# Reshaping a minibinder against a LytTR-type domain

A phenylalanine on one of the target's helices sits at the heart of this site, with the starting binder's first helix lying across it. The target is an HTH LytTR-type domain-containing protein from a Bacteroidales bacterium, and the binder has 66 residues. All structures and binding changes here were computed, and none was measured in the lab.

Target: MKNEDHFDINYFANCGKIVYCEADGSYSDIIFLNGKKHKISKNLIQISMHLPRDVFFRCHRSFLINTFRITGFDIINRTILLDGKYEVPISSGKLKKIDCKISEFTKYKIINMIRQEHDI

Starting binder: SEYIIARYRAAFIVANALDAGAEEVDITVYDENGNLVIKDDFKAKEYPIKNPEIGVNIEDLLKKLQ

Structure prediction before any mutation:
């Protein structure tokens, strides 16, 4: 497998750990759950092609966010809060769409039971 | 759709637990009316981690969470 393919596979396989991506000229920054930041030579369109469209949202021309990481929303200042600490702008034309998408998350109830090796 | 979103939410829960060393994860999903729509069990032995930096493949989990 070539280096570019290996790099793309990492982002696909690890997409639940991405908080958001930010455009930075010809590069993009990918911010992960642990606060780790990774810069890649791909634009947000190229990145979005490898991520699930129902989960990742282009809220702004410079930002692609993991909607499962949204923790707050400021309609007046047009910002989204991710993981309680990252403030990201949202374009005015995207406000209704993101609001509708957030309401979809709460309609299904998920119950899980996790067993560890020692706790079984 | 709402169902596809629920499948991804469940898949991310399972992947995070298995990546953290869980032996088994049970997932149950109800729709807004309380109807059971997904009930699955994920055993770590069936989802080997080939590369620890990548973790469990989300696509493999989604196949079961149909």
């Amino acid at each position: 497998m070539k280096n570019e393919d290996h790099f793309d596979i990492n982002y696909f396989a690890n997409c639940g750990k991405i908080v958001y991506c930010e455009a930075d000229g010809s590069y993009s920054d990918i911010i992960f759950l642990n606060g780790k930041k990774h810069k890649i030579s791909k634009n947000l369109i190229q990145i979005s092609m490898h991520l699930p469209r129902d989960v990742f949202f282009r809220c702004h021309r410079s930002f692609l966010i993991n909607t499962f990481r949204i923790t707050g929303f400021d309609i007046i200042n047009r910002t989204i809060l991710l993981d309680g600490k990252y403030e990201v702008p949202i374009s005015s034309g995207k406000l209704k769409k993101i609001d509708c998408k957030i309401s979809e998350f709460t309609k299904y109830k998920i119950i899980n039971m996790i067993r560890q090796e020692h706790d079984i | 759709s709402e169902y596809i979103i629920a499948r991804y939410r469940a898949a991310f829960i399972v992947a995070n637990a298995l990546d953290a060393g869980a032996e088994e994860v049970d997932i149950t999903v109800y729709d807004e009316n309380g109807n059971l729509v997904i009930k699955d069990d994920f055993k770590a032995k069936e989802y080997p981690i080939k590369n620890p930096e990548i973790g469990v493949n989300i696509e493999d989990l989604l196949k079961k969470l149909q």

Besides covering that residue, the target's Phe68, the binder paired a strand with the target's strand from Lys109 to Arg115. Each variant was built on the running best and compared with it.

## Thr28 to Ser, Ile54 to Glu, Glu59 to Tyr

This variant's predicted interaction gained strength over the starting design, making it the running best. Ser28 kept the strand's backbone hydrogen bond with the target's Ile111. Glu54 still touched the target's Asn10 and added a hydrogen bond to its backbone, while Tyr59 only grazed the target. The new bond may have helped, but no mutation was tested separately.

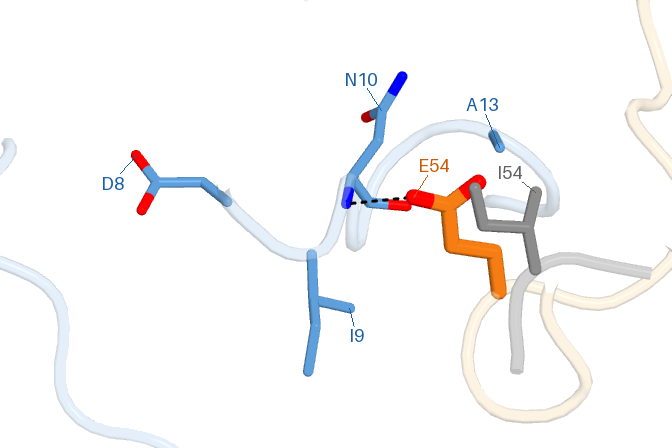
Ile54 to Glu near the target's Asn10 and Ala13, with the old side chain gray, the new one orange and target residues blue. Dashes in these pictures mark polar contacts in a single prediction; only those that persist from model to model count as bonds in the text.

## Arg9 to Val, Asn16 to Asp, Val29 to Phe

The modelled grip tightened, and all three mutations were carried forward. On the first helix, Val9 traded arginine's backbone hydrogen bond to the target's Phe105 for nonpolar packing against that residue, keeping Phe68. Asp16 formed a salt bridge with the target's Arg69, where asparagine had no steady partner. Phe29 kept the target's Tyr108 but lost Ile110.

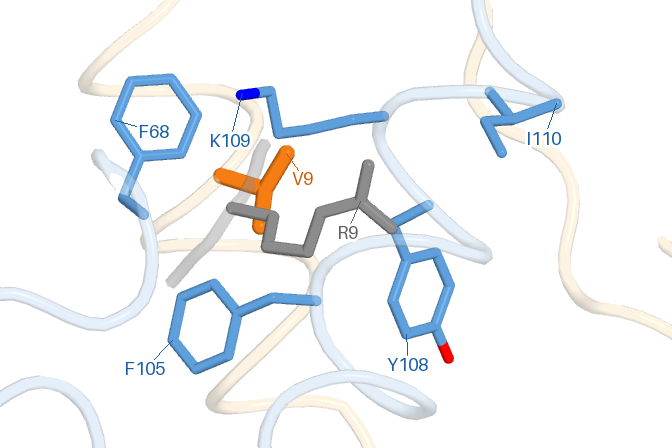
Arg9 to Val beside the target's Phe68, Phe105 and Ile110.

## Ala20 to Lys, Phe29 to Val

This variant was predicted to bind far less tightly and was dropped. Val29 regained the target's Ile110, but Lys20 merely brushed Gln116, and the binder's Asp16 lost its salt bridge. A positive charge one helical turn from Asp16 may have disturbed that pairing.

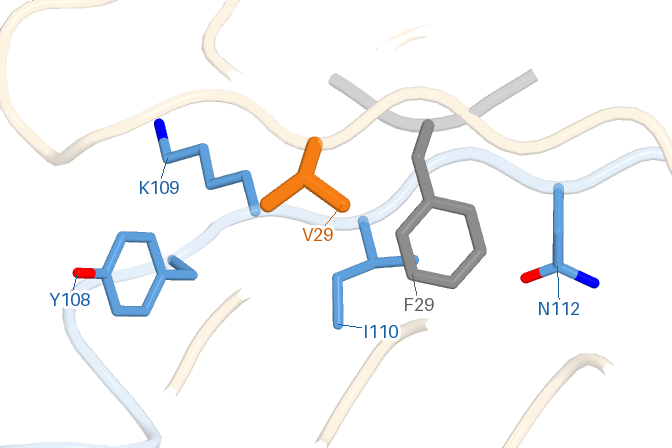
Phe29 to Val near the target's Tyr108 and Ile110.

## Glu24 to Arg, Glu54 to Gln

The computed interaction lost strength, so the running best stood. On the strand, Arg24 lost glutamate's light contact with the target's Arg115, plausibly through charge repulsion. Gln54 shifted from the target's Phe12 and Ala13 to hydrogen bonds with Asn10 and Asn14.

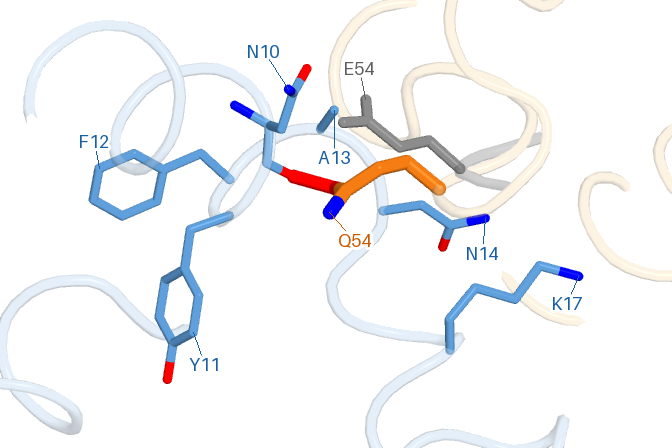
Glu54 to Gln among the target's Asn10, Phe12, Ala13 and Asn14.

## Phe29 to Val, Asn35 to Lys

The predicted grip tightened, giving a new running best. Val29 again reached both Tyr108 and Ile110 on the target, and the binder's Val9 and Ile27 also settled against Ile110. Loop position 35 had no steady contact before or after. The smaller Val29 probably let its neighbors close in, which points to Lys20 as the earlier problem.

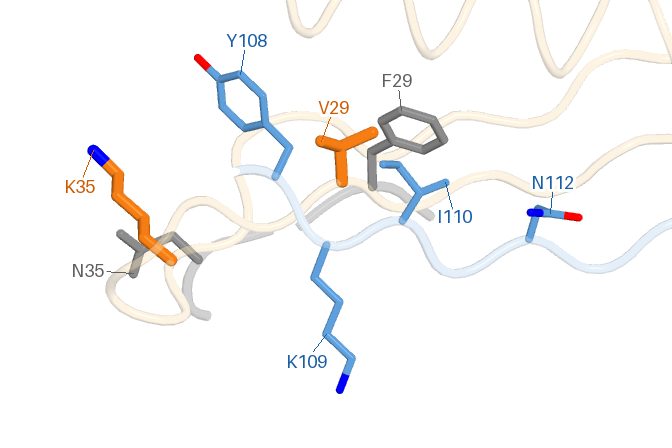
Phe29 to Val and Asn35 to Lys, with the target's Tyr108 and Ile110.

## Ile4 to Arg, Val25 to Glu, Glu53 to Gln

Predicted binding fell sharply, with no reliable placement on the target, and the variant was discarded. Ile4 had rested on the target's Asp54, and Val25 had grazed Met113 and Ile114. Loop residue Glu53 had hydrogen-bonded to the target's Asn34 and formed a salt bridge with Lys36, which neutral glutamine cannot do.

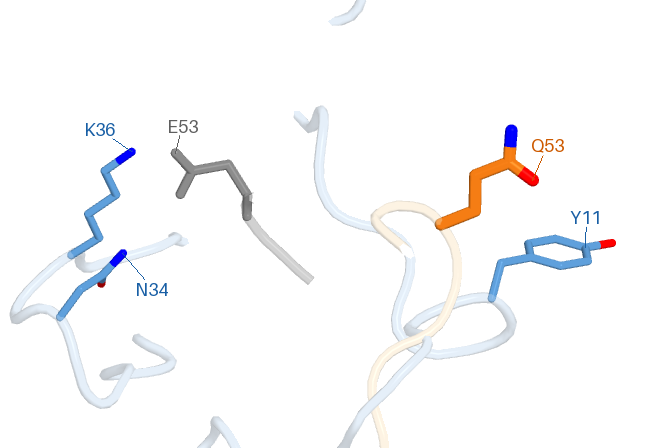
Glu53 to Gln near the target's Asn34 and Lys36, with the variant laid onto the earlier design's pose.

## Tyr8 to Phe, Ile13 to Gln, Asp16 to Glu

The modelled interaction lost much of its strength, and the mutations were left behind. Phe8 added contact with the target's Phe68, while polar Gln13 left that ring and hydrogen-bonded to Asn112. Glu16 lost the salt bridge with the target's Arg69, suggesting that side-chain length mattered as well as charge.

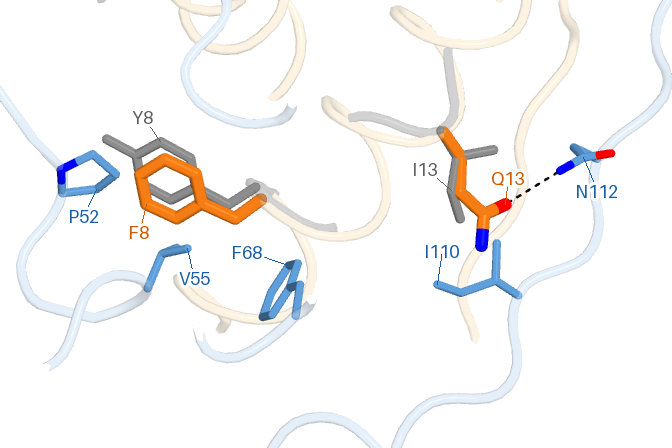
Tyr8 to Phe and Ile13 to Gln, with the target's Pro52, Val55, Phe68 and Asn112.

## Phe12 to Met, Glu54 to Met

The computed grip loosened greatly, so neither was kept. The binder's Phe12 had spanned the target's Cys15, Gly16, Val55 and Phe68. Flexible Met12 held only Gly16 and Phe68, apparently filling the space less well. Met54 moved onto the target's Asn10, Tyr11, Asn14 and Phe32.

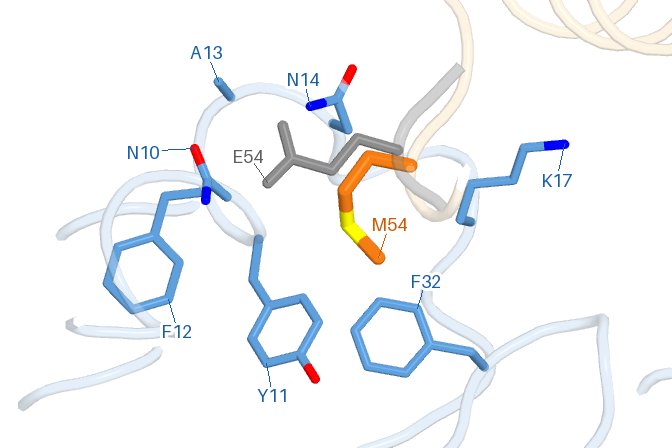
Glu54 to Met near the target's Asn10, Tyr11, Asn14 and Phe32.

## Ile5 to Phe, Ile58 to Ala

This variant was expected to bind much more weakly and was set aside. Phe5 kept isoleucine's partners and added the target's Val55, but the binder's Phe12 lost that residue, perhaps through crowding. On the second helix, Ala58 lost the backbone hydrogen bond with the target's Ala13 and most of the contact with Asn14.

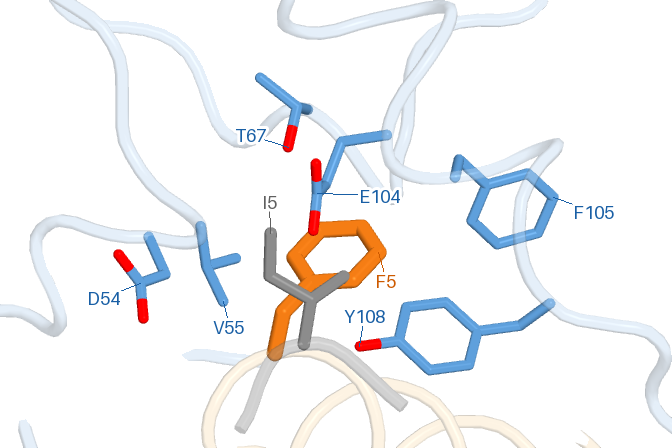
Ile5 to Phe among the target's Asp54, Val55, Phe105 and Tyr108.

## Glu24 to Ile, Tyr30 to Phe

The predicted interaction roughly kept the strength of the running best, which stayed in place. Ile24 gave up a salt bridge with the target's Arg115 but kept the backbone pairing and added packing on Glu117. Phe30 reproduced tyrosine's contacts with the target's Lys109 and Ile111, so the hydroxyl seemed dispensable.

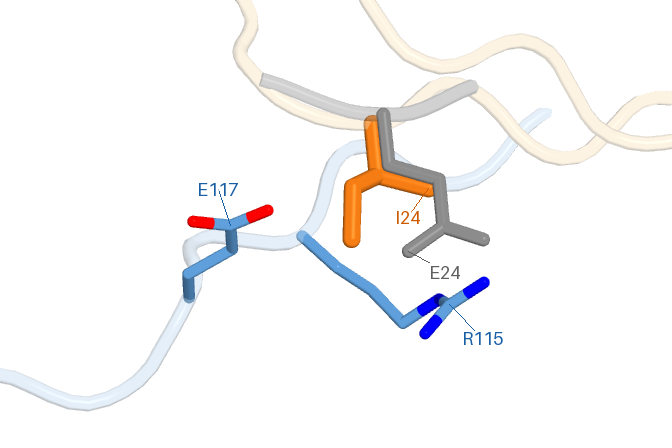
Glu24 to Ile beside the target's Arg115 and Glu117.

## Val25 to Phe, Asp26 to Val, Ile58 to Thr

The modelled grip loosened, and the variant was dropped. Phe25 reached the target's Asn112 and Ile114, possibly displacing the binder's Ala17 from the latter. Val26 preserved the strand pairing with the target's Met113. Smaller Thr58 kept its backbone bond with the target's Ala13 but lost Asn14.

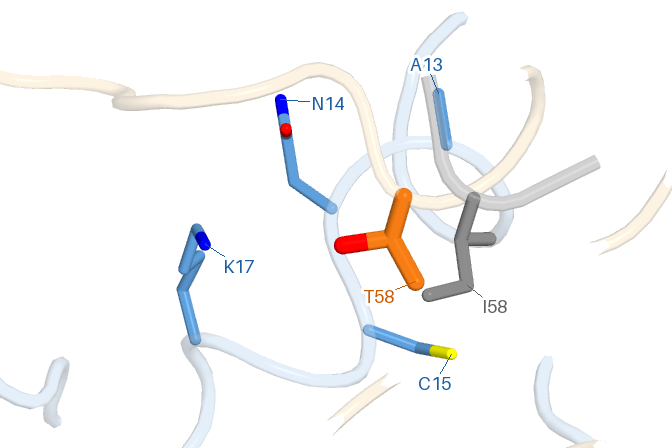
Ile58 to Thr near the target's Ala13 and Asn14.

## Ala6 to Phe, Val9 to Arg, Ala22 to Tyr

Far weaker binding was predicted, and none was retained. Phe6 touched the target's Tyr108, as alanine had, and loop residue Tyr22 settled onto Ile114, Arg115 and Gln116. Arg9 again swapped packing on the target's Phe105 for a backbone hydrogen bond. The binder's Ile5 lost Glu104 and Tyr108, and Ile13 lost Phe68, hinting that bulk had shifted the helix.

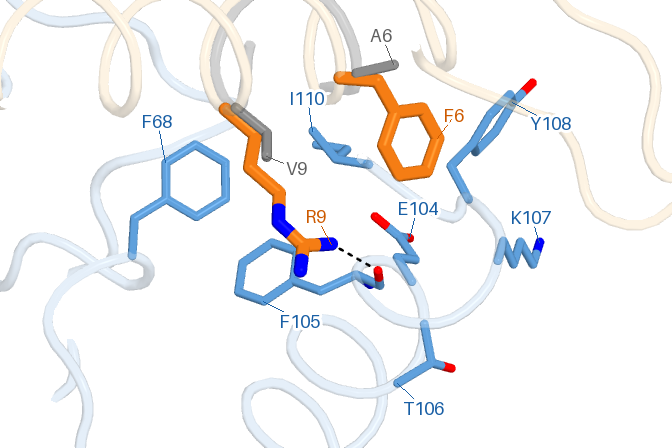
Val9 to Arg and Ala6 to Phe, with the target's Phe68, Phe105 and Tyr108.

## Ile5 to Arg, Ala17 to Tyr, Glu32 to Asp

The computed interaction weakened greatly, leaving the running best unchanged. Arg5 formed salt bridges with the target's Asp54 and Glu104, but lost Tyr108 and approached the positive Lys101. Tyr17 added a hydrogen bond to the target's Asn112, and Asp32 a backbone bond with Lys107. The contacts do not readily explain so large a drop.

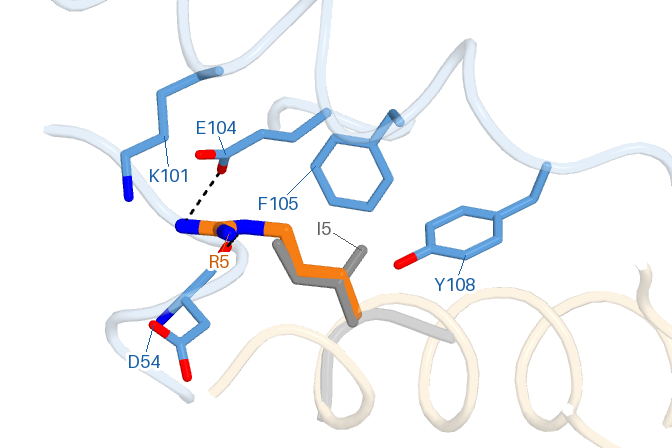
Ile5 to Arg among the target's Asp54, Lys101 and Glu104.

## Val9 to Leu, Glu53 to Lys

The predicted grip loosened sharply, and both were discarded. Leu9 additionally reached the target's Tyr108, but the binder's Ile13 again lost Phe68. Lys53 replaced the salt bridge to the target's Lys36 with a like-charge encounter, a likely cost.

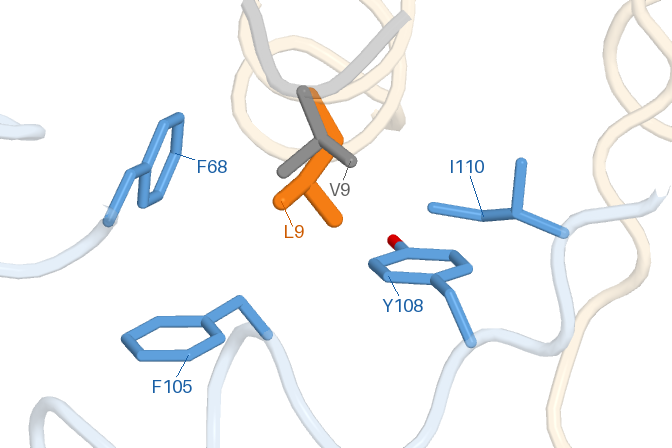
Val9 to Leu among the target's Phe68, Phe105, Tyr108 and Ile110.

## Phe12 to Leu, Glu23 to Val

This variant fared far worse in predicted binding, found no dependable pose and was dropped. Leucine removed the binder's ring from the target's Phe68 patch, as methionine had. Glu23 had paired with the target's Arg115 backbone and touched Gln116 and Glu117. Either change could have been responsible.

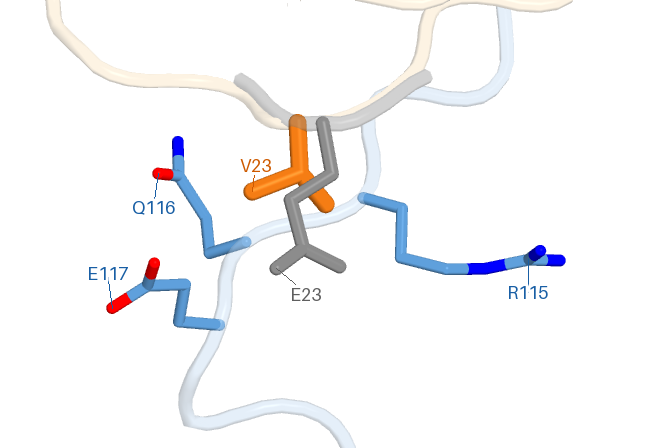
Glu23 to Val near the target's Arg115, Gln116 and Glu117.

## Ile4 to Leu, Tyr8 to Ile, Glu24 to Leu

The modelled interaction lost considerable strength, so the running best held. Leu4 scarcely reached the target's Asp54, and Ile8 kept Val55 but lost Pro52. Leu24 lost the salt bridge with the target's Arg115. Since Ile24 had done likewise without apparent harm, the thinner helix packing was the likelier cause.

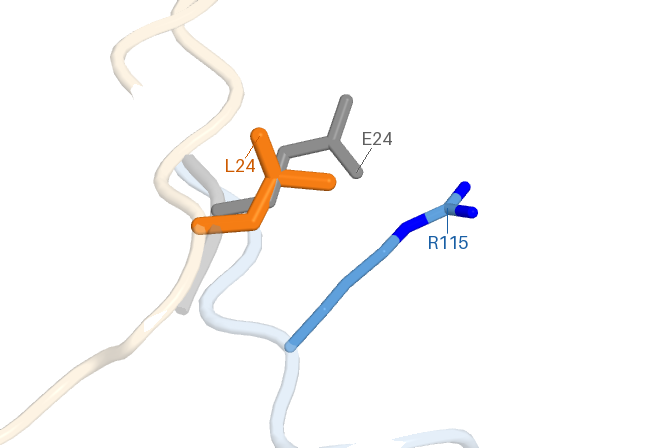
Glu24 to Leu beside the target's Arg115.

## Ala17 to Gly, Glu53 to Lys, Glu54 to Asp

The computed grip loosened, and the variant was not kept. Gly17 largely let go of the target's Ile114, and Lys53 again faced the like-charged Lys36. The binder's shorter Asp54 hydrogen-bonded to the target's Asn14 instead of packing on Phe12 and Ala13.

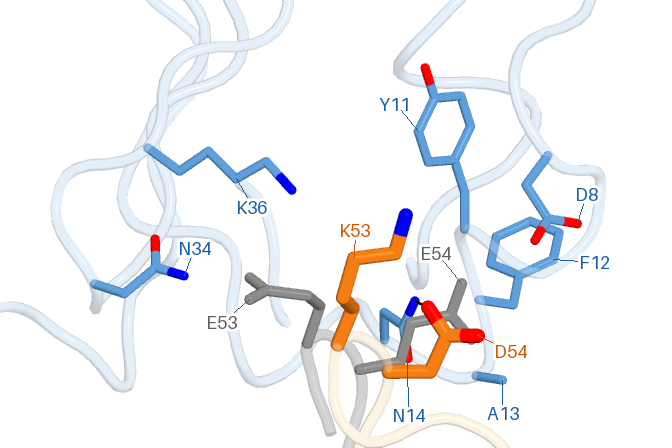
Glu54 to Asp and Glu53 to Lys, with the target's Asn14, Asn34 and Lys36.

## Ala17 to Leu, Asp26 to Glu, Asp31 to Pro

Predicted binding dropped steeply, with no trustworthy pose, and the variant was rejected. Ala17, Asp26 and Asp31 had met the target's Ile114, Met113 and Tyr108, respectively. Proline just past the paired strand might have distorted the backbone, though this remained a guess.

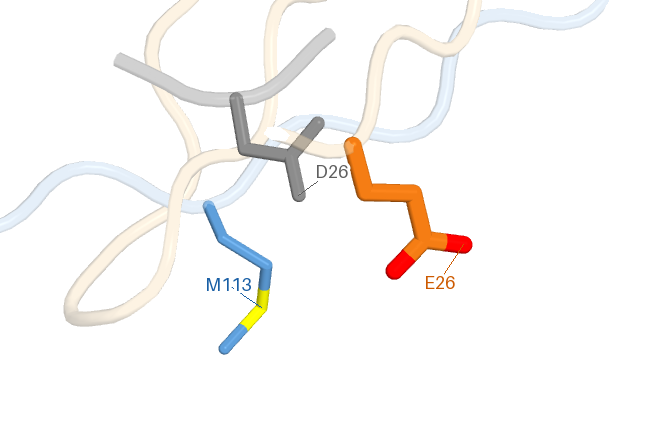
Asp26 to Glu near the target's Met113, with the variant laid onto the earlier design's pose.

## What this target wants

The overall best came from the Phe29 to Val, Asn35 to Lys variant. It had a confidently modelled interface and was predicted to bind far better than the start. It carried Arg9 to Val, Asn16 to Asp, Thr28 to Ser, Asn35 to Lys, Ile54 to Glu and Glu59 to Tyr.

Final binder: SEYIIARYVAAFIVADALDAGAEEVDISVYDENGKLVIKDDFKAKEYPIKNPEEGVNIYDLLKKLQ

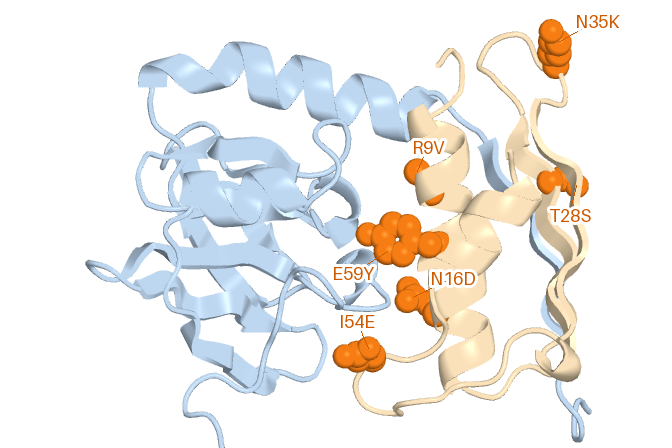
The final complex, with the target pale blue, the binder pale orange and side chains that differ from the start as orange spheres.

Because mutations came in groups, single-position preferences remain inferences. The predictions favored a closely fitted nonpolar helix face over the target's Val55, Phe68, Phe105 and Ile110: compact Val9, branched Ile5 and Ile13, and aromatics at 8 and 12. They also favored a strand paired along the target's Lys109 to Arg115, with small Val29 against Ile110 and some freedom at 24 and 30.

Around that core, the predictions favored the binder's Asp16 facing Arg69, Glu53 facing Lys36, and Glu54 and Ile58 against the target's loop from Phe12 to Asn14. They argued against extra bulk at 5 and 9, losing the ring at 12, shrinking 58, and positive charge at 20, 24 or 53.